# Substitutions in a nanobody directed at a Dothideomycetes acylphosphatase

Target, acylphosphatase from Dothideomycetes: MTSKRISYTVKGEVQGVSFRYYTCKEARKVGVTGFVTNASDGTVQGEAQGDENAIEDFLHYLHKGPSAASVTGVEQSDMATKADENGFSQK

Starting nanobody, numbered sequentially rather than by an antibody scheme: QVQLQESGGGLVQAGGSLRLSCVASGRISDRNFMVWFRQAPGKERKFVAAILRGKTSYAESVKGRFTISRDNAKNTVHLQMNSLKPEDTAVYYCHSYHVLYSDSYWGKGTQVTVSS

In silico complex, binder last:
Amino acid sequence: MTSKRISYTVKGEVQGVSFRYYTCKEARKVGVTGFVTNASDGTVQGEAQGDENAIEDFLHYLHKGPSAASVTGVEQSDMATKADENGFSQK
Amino acid sequence: QVQLQESGGGLVQAGGSLRLSCVASGRISDRNFMVWFRQAPGKERKFVAAILRGKTSYAESVKGRFTISRDNAKNTVHLQMNSLKPEDTAVYYCHSYHVLYSDSYWGKGTQVTVSS
């Protein structure tokens, strides 16, 4: 089992709808570490690290989002893993 | 490198069914998400359904009515749409991206029109 890390961007009507709160809950549930933040361009962005299956489950959630959100796209890129990261935070 | 082509759209009465297909022209990893989005006239594109290695997710507005499926042997993804409503009227786009790598492909869309 090999840890992988991605950066991600969620586009749409995704700010002001508790997206960050529910993303942290889902990240902890599926077993990814990292963070989520609101970006100045109106997107939700962050990084997620875990095994490939956990990242897949996390990305599934990002497409849906919380009920008030309207996701128009999800983008991601691979990146170097970080050692000794714990938890998933809002930034 | 990869081209996505949607088909199966058309005009249907409310309550009816349609089956959309999205065929990839090149190799698509089993680690690629296959995603349907739709865009109603004058609206932003919205998520509909996603599939990756048999695991599925759906927008709440279509859950229970739409089913996404994938045939890896044919490089094809389907969207079975049942109990169609006028609000399902949109251009439906197929989207594919790899879980880890920066490759991303969009189809050109297929029109679905549901008359009341």

All structures and effects on binding described here are computed predictions, not measurements.

1. Ala50Pro, in CDR2, gives a predicted loss against the starting design, the first incumbent. Ala50 only grazes target His60, yet the variant has no reliable placement. Proline lacks a backbone amide hydrogen and restricts the chain, so it may distort the support for neighbouring contact residues.

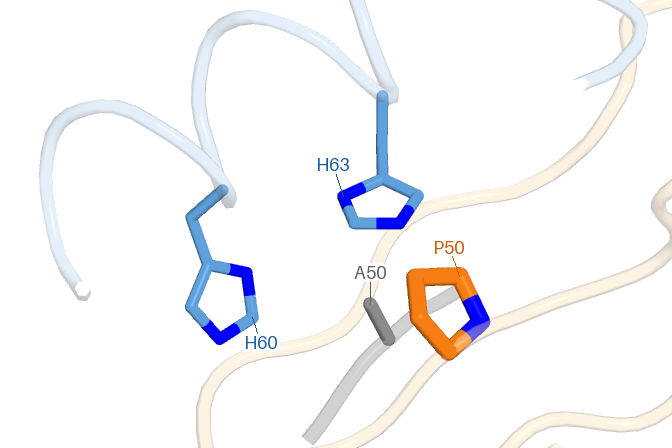
Ala50Pro beside target His60 and His63, with the old side chain in gray, the new in orange and target residues in blue. Throughout, dashed lines are the polar contacts of just the one model drawn; a bond that most other predictions lack is treated as absent in the text.

2. Leu52Lys/Ser102Glu underperforms badly in silico. Leu52, in CDR2, rests against target Glu56, while Ser102, in CDR3, skims target Gln76 and Ser77. Lysine might seem suited to a glutamate neighbour, but no dependable complex emerges, and either new charge could be responsible.

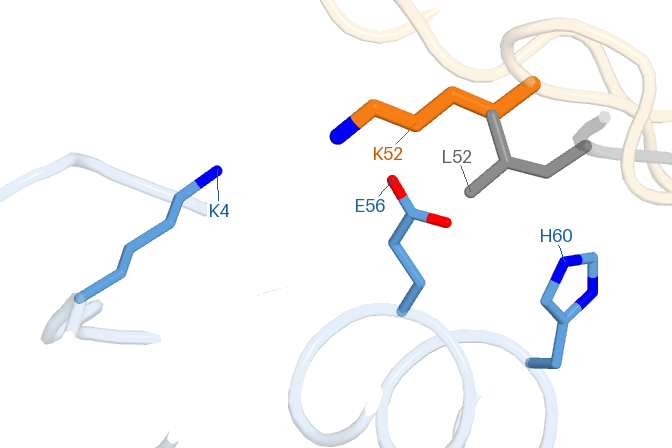
Leu52Lys with target Lys4, Glu56 and His60.

3. With Lys55Asn/Ser57Gln, the modelled interaction gets much weaker. In the incumbent's CDR2, Lys55 forms a salt bridge with target Asp57, and both it and Ser57 hydrogen-bond to target His60. The variant's pose is uncertain. Asparagine cannot supply the charge, and glutamine may be too long to reproduce serine's bond.

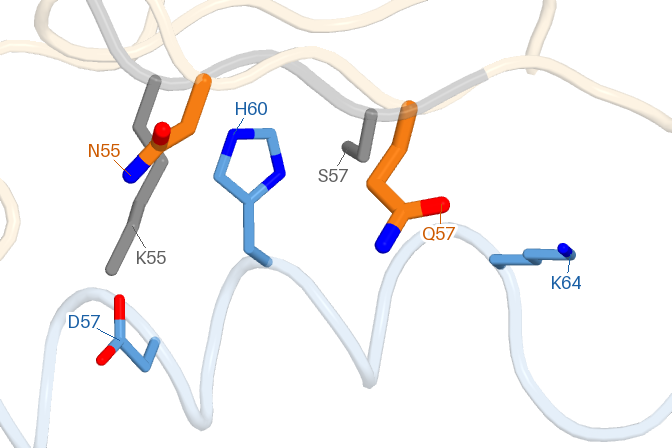
Lys55Asn/Ser57Gln with target Asp57, His60 and Lys64.

4. Val35Ile/Tyr97Ser/Val99Arg is far less likely to bind, by the model. Val35 in CDR1 and Tyr97 in CDR3 both meet target His63, and Val99 lies against target Glu56 and Leu59. Removing the aromatic ring and crowding a long, charged chain into valine's place could each explain why no convincing pose is found.

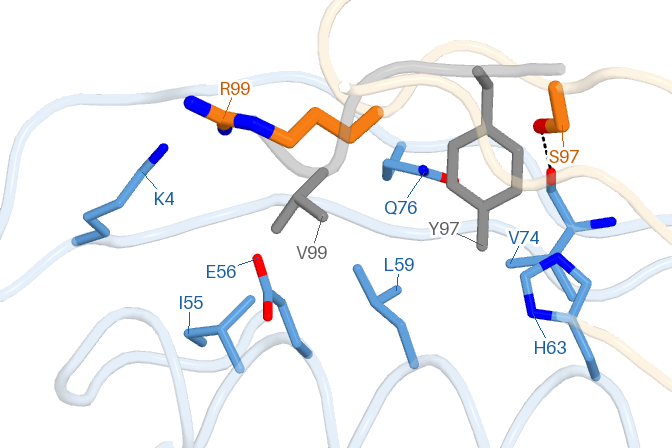
Val99Arg and Tyr97Ser among target residues including Glu56, Leu59, His63 and Gln76.

5. Leu100Tyr, in CDR3, is predicted to be neutral and is not kept. Leucine touches target Lys4 and Glu52, whereas tyrosine touches target Lys4, Ile6 and Asp78. The backbone hydrogen bond to Asp78 survives. The ring appears to trade helix contact for strand contact without net benefit.

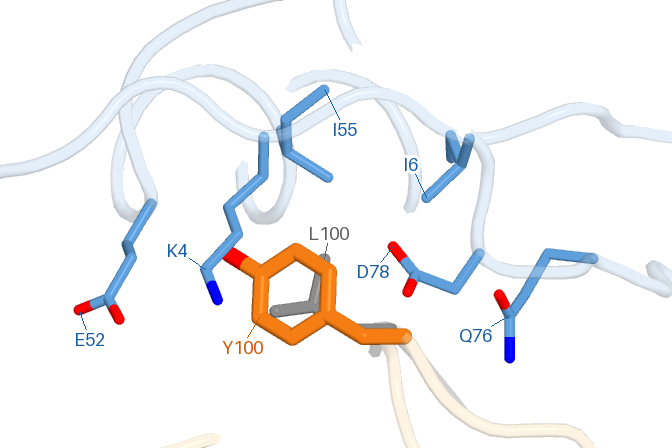
Leu100Tyr with target Lys4, Ile6, Glu52 and Asp78.

6. Val35Gln/Leu52His brings a large predicted loss. Aliphatic side chains that lie against target His63 and Glu56, respectively, both become polar, and the model cannot settle on a complex. Burying polar groups without suitable partners is a plausible cost.

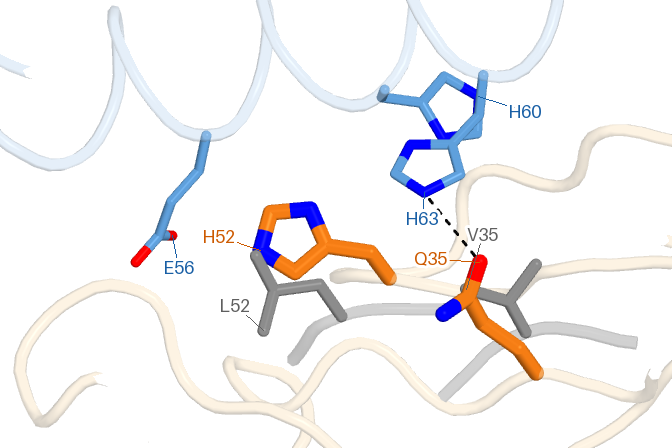
Leu52His/Val35Gln with target Glu56, His60 and His63.

7. Arg31Asn/Leu52His/Leu100His underperforms in silico. Arg31, in CDR1, forms salt bridges with target Glu52 and Glu56, and the leucines lie against the same acids. The variant lacks a trustworthy pose. Losing arginine's charge is a likely contributor, although it is not isolated here.

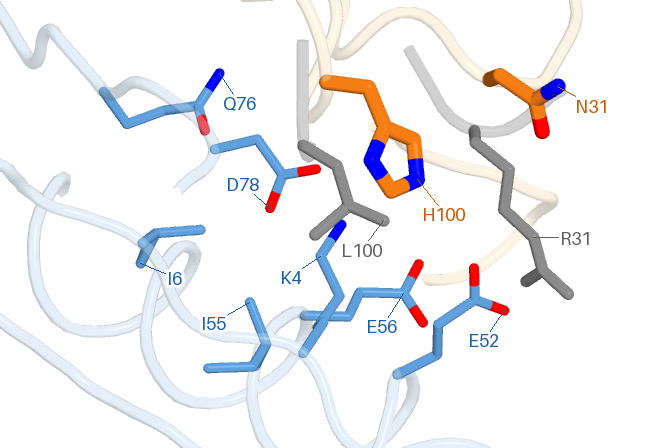
Leu100His and Arg31Asn with target residues including Lys4, Glu52, Glu56 and Asp78.

8. Phe33Asp/Lys55Tyr/Ser57Gln is predicted to be strongly deleterious. Phe33, in CDR1, covers Leu59, His60 and His63 on the target helix. Aspartate replaces that nonpolar cover with negative charge near an already acidic surface, while tyrosine cannot maintain the salt bridge to target Asp57. Either could account for the unresolved binding mode.

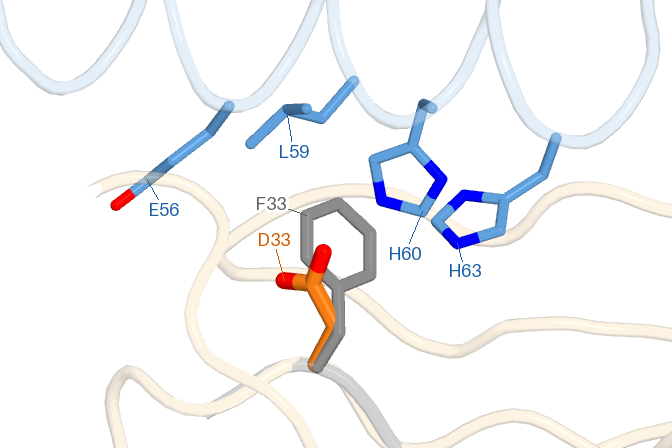
Phe33Asp laid onto the earlier design's pose, with target Glu56, Leu59, His60 and His63.

9. Leu52Ile/Arg53Leu makes the modelled interaction weaker. Ile52 keeps the contact with target Glu56 and adds His60. Arg53, in CDR2, offers a hydrogen bond to target Asn53 and a salt bridge to Glu56, whereas Leu53 hardly reaches that glutamate. The lost polar bonds probably outweigh the added packing.

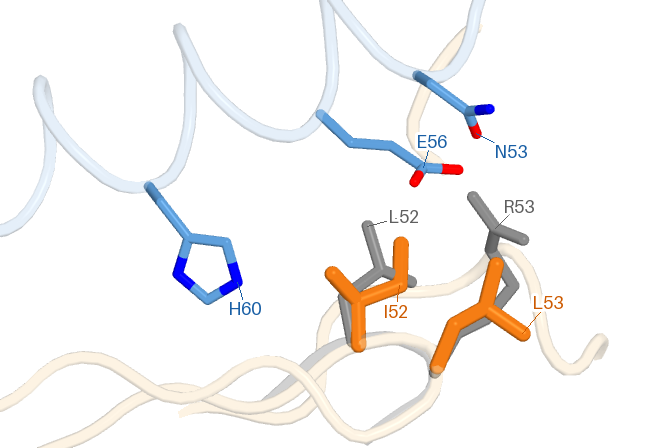
Leu52Ile/Arg53Leu with target Asn53, Glu56 and His60.

10. For Leu52Phe/Ser102Gly, the predicted loss is large, and no clear pose remains. Phenylalanine may be too bulky for leucine's place against target Glu56. Ser102 makes little contact, but glycine could loosen CDR3, so the cause stays open.

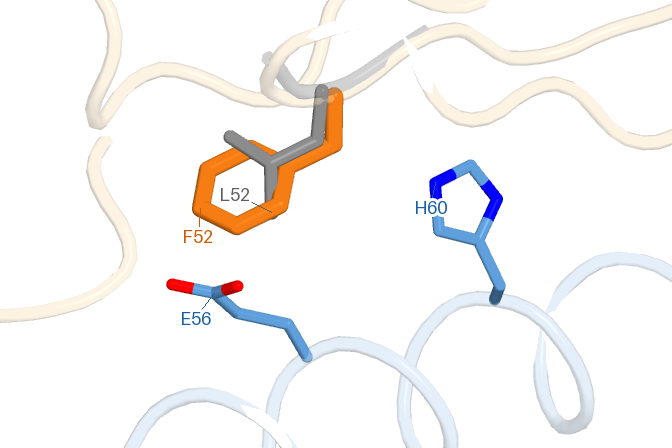
Leu52Phe with target Glu56 and His60.

11. By the model, Tyr58Trp/His95Leu/Tyr97Asn is much less likely to bind. Tyr58 in CDR2 and His95 in CDR3 only brush target Lys64 and Val74, respectively. Tyr97 does more, hydrogen-bonding to target His63 and lying against it and Gln76. With no secure pose to inspect, loss of this ring, shared with step 4, is a suspected cause only.

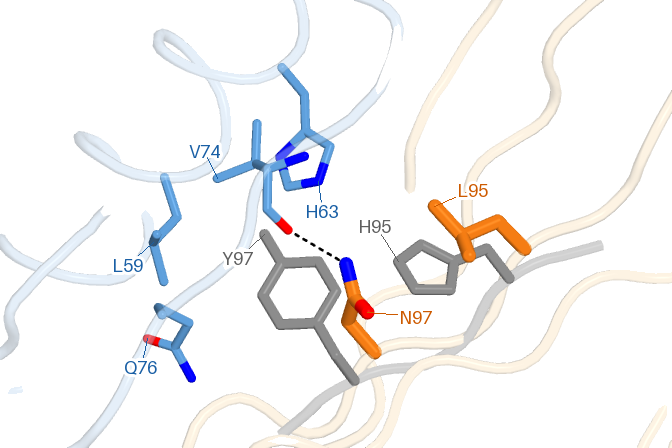
Tyr97Asn and His95Leu with target Leu59, His63, Val74 and Gln76.

12. Phe33Leu/Ser102Gln outperforms the incumbent by a wide margin in silico and replaces it. Leu33 retains target His60 and His63 but releases Leu59. Gln102 reaches farther than serine, lying against target Gln76 and hydrogen-bonding to Asp78. Elsewhere, Arg31 gains a hydrogen bond to target Asn53 and Arg53 a salt bridge to target Asp57, while framework Phe37 leaves target Thr72 and Gly73. The nanobody seems to reseat along the helix, though neither substitution can be credited alone.

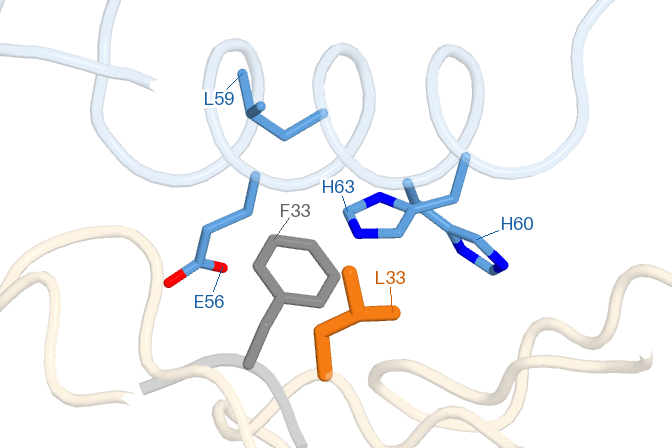
Phe33Leu with target Glu56, Leu59, His60 and His63.

13. Arg53His/Val99Thr/Leu100Tyr is predicted to be highly deleterious, leaving the docking uncertain. Histidine is shorter than arginine and mostly uncharged, a poor replacement in salt bridges to target Glu56 and Asp57. Threonine puts a hydroxyl where valine meets target Ile55 and Leu59. Tyr100 is neutral in step 5, which points toward the other substitutions, although the background has changed.

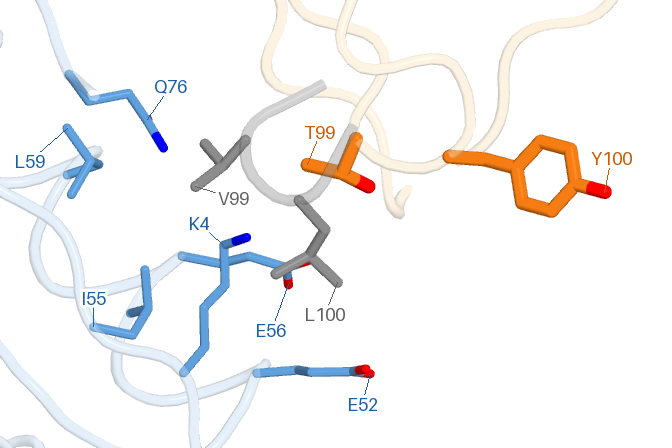
Val99Thr and Leu100Tyr laid onto the earlier design's pose, with target residues including Lys4, Glu52, Ile55 and Leu59.

14. The modelled interaction weakens sharply with Leu52Trp/Arg53Lys/Ser57Gly, and no firm pose is obtained. Tryptophan may overfill the space by target Glu56 and His60. Lysine keeps the charge but lacks arginine's broad guanidinium group for engaging target Glu56 and Asp57, and glycine removes the side chain that meets target His60 and Lys64.

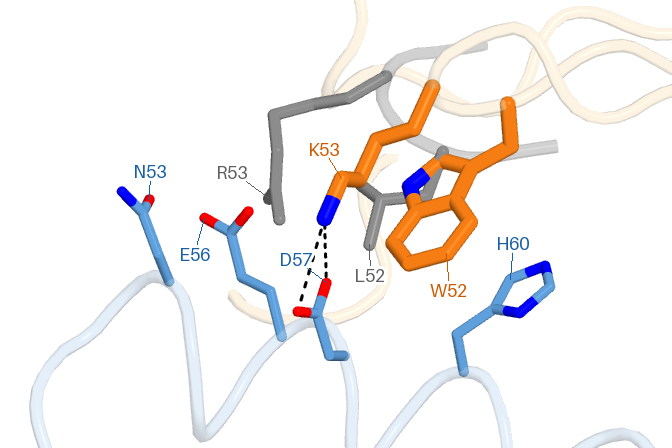
Leu52Trp and Arg53Lys with target Asn53, Glu56, Asp57 and His60.

15. Leu100Arg yields a predicted gain and is carried forward. Leucine lies against target Lys4, Glu52 and Glu56. Arginine concentrates on Glu52, keeping that contact and adding a salt bridge, while nearby packing shifts. As this substitution stands alone, it is good evidence that positive charge suits the acidic start of the helix.

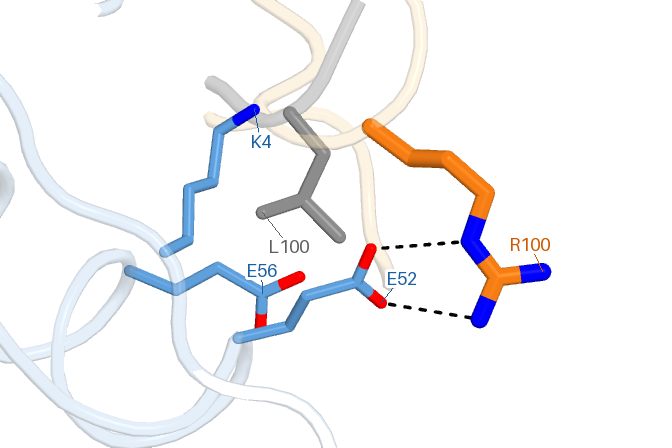
Leu100Arg with target Lys4, Glu52 and Glu56.

16. Arg31Ser leaves the nanobody less likely to bind, by the model. Arginine hydrogen-bonds to target Asn53 and pairs with Glu56, whereas serine scarcely reaches Glu56. Together with step 7, this suggests that the position needs length and positive charge.

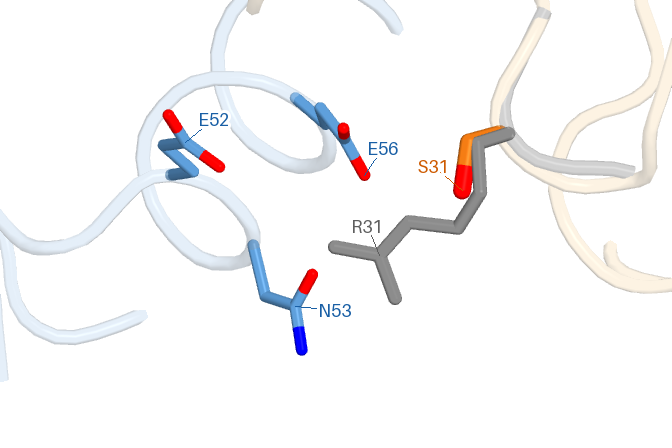
Arg31Ser with target Glu52, Asn53 and Glu56.

17. Ser57Leu/His98Ser/Gln102Asn is predicted to be beneficial and becomes the incumbent. Leu57 gives up serine's hydrogen bond to target His60 but still lies against His60 and Lys64, now with more nonpolar surface. Position 98, in CDR3, has no persistent target contact before or after, and Asn102 meets target Asp78 as glutamine does. Arg31 also gains a salt bridge to target Glu52, and Leu33 regains contact with target His63. Leucine's packing is a plausible source of the gain, but is not tested separately.

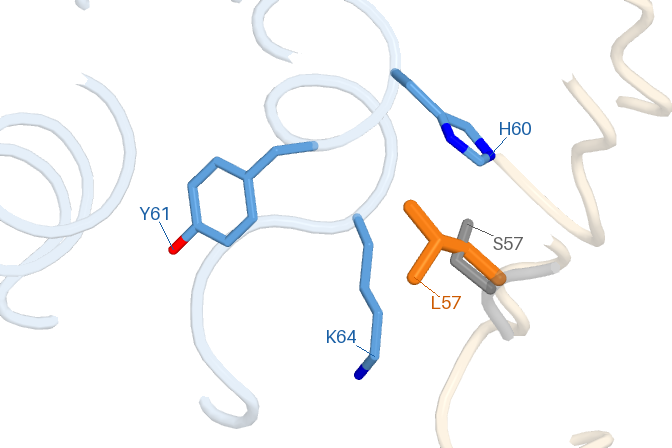
Ser57Leu with target His60, Tyr61 and Lys64.

18. Val35Met leaves the modelled interaction essentially unchanged and is not adopted. Methionine meets target His63 as valine does, while Leu33 loses its contact there. The longer nonpolar chain seems merely to take over from its neighbour.

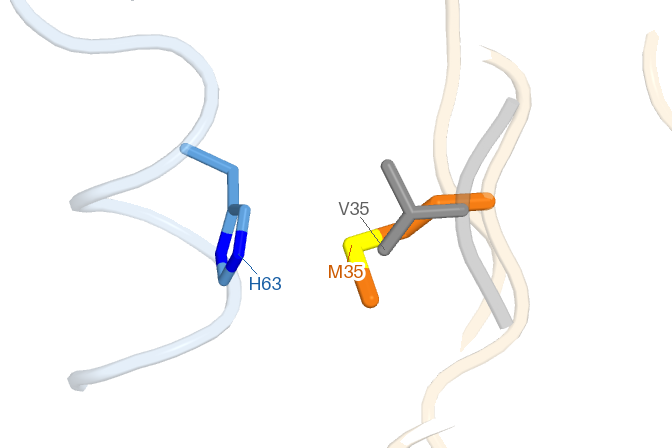
Val35Met with target His63.

19. Ile51Val/Leu52Arg/Arg100Gln falls far behind the incumbent in silico. Position 51 remains marginal to target His60. Arg52 adds a hydrogen bond to target Asn53 and salt bridges to Glu56 and Asp57, but the binder's Arg53 loses its bridge to Glu56 and Arg31 its bond to Asn53. Gln100 also forfeits the salt bridge to target Glu52. The new arginine may simply compete for partners already served, while a useful charge disappears from CDR3.

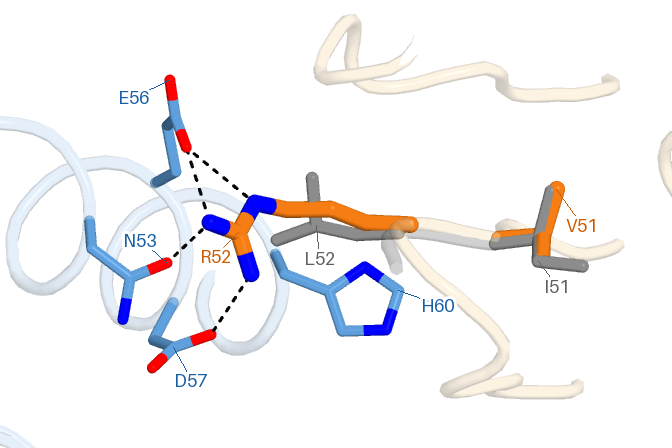
Leu52Arg and Ile51Val with target Asn53, Glu56, Asp57 and His60.

The best design is that of step 17, carrying Phe33Leu/Ser57Leu/His98Ser/Leu100Arg/Ser102Asn relative to the start. It has a confidently modelled interface and a large predicted gain over the starting nanobody.

Final sequence: QVQLQESGGGLVQAGGSLRLSCVASGRISDRNLMVWFRQAPGKERKFVAAILRGKTLYAESVKGRFTISRDNAKNTVHLQMNSLKPEDTAVYYCHSYSVRYNDSYWGKGTQVTVSS

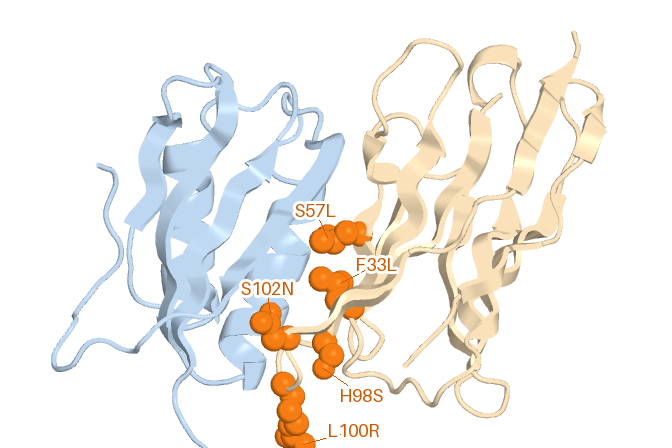
The final complex, with the target in pale blue, the binder in pale orange and side chains that differ from the start as orange spheres.

The predictions favor a binder that matches the changing chemistry along one target helix. Its acidic end, Glu52, Glu56 and Asp57, calls for long, positive side chains, supplied by the binder's Arg31, Arg53, Lys55 and Arg100. Single substitutions support the arginines at 31 and 100, while the evidence for 53 and 55 comes from combinations.

Farther along, target Leu59, His60, His63 and Lys64 favor nonpolar cover from the binder's Leu33, Val35, Leu52, Leu57 and Tyr97, aided by framework Phe37 and Phe47. Framework Glu60 pairs with target Lys64. On the adjoining target strands, the binder's Phe47 and Val99 make backbone hydrogen bonds to Val71 and Lys4, respectively, and a polar amide at binder position 102 suits the approach to target Asp78.

The predictions disfavor proline at binder position 50 and removal of the charges facing the acidic patch. More tentatively, they discourage polar replacements at 33, 35, 97 and 99, and aromatic or charged residues at 52. Every variant that replaces Leu52 underperforms in silico, but always alongside other substitutions, so keeping it is a precaution rather than a demonstrated requirement.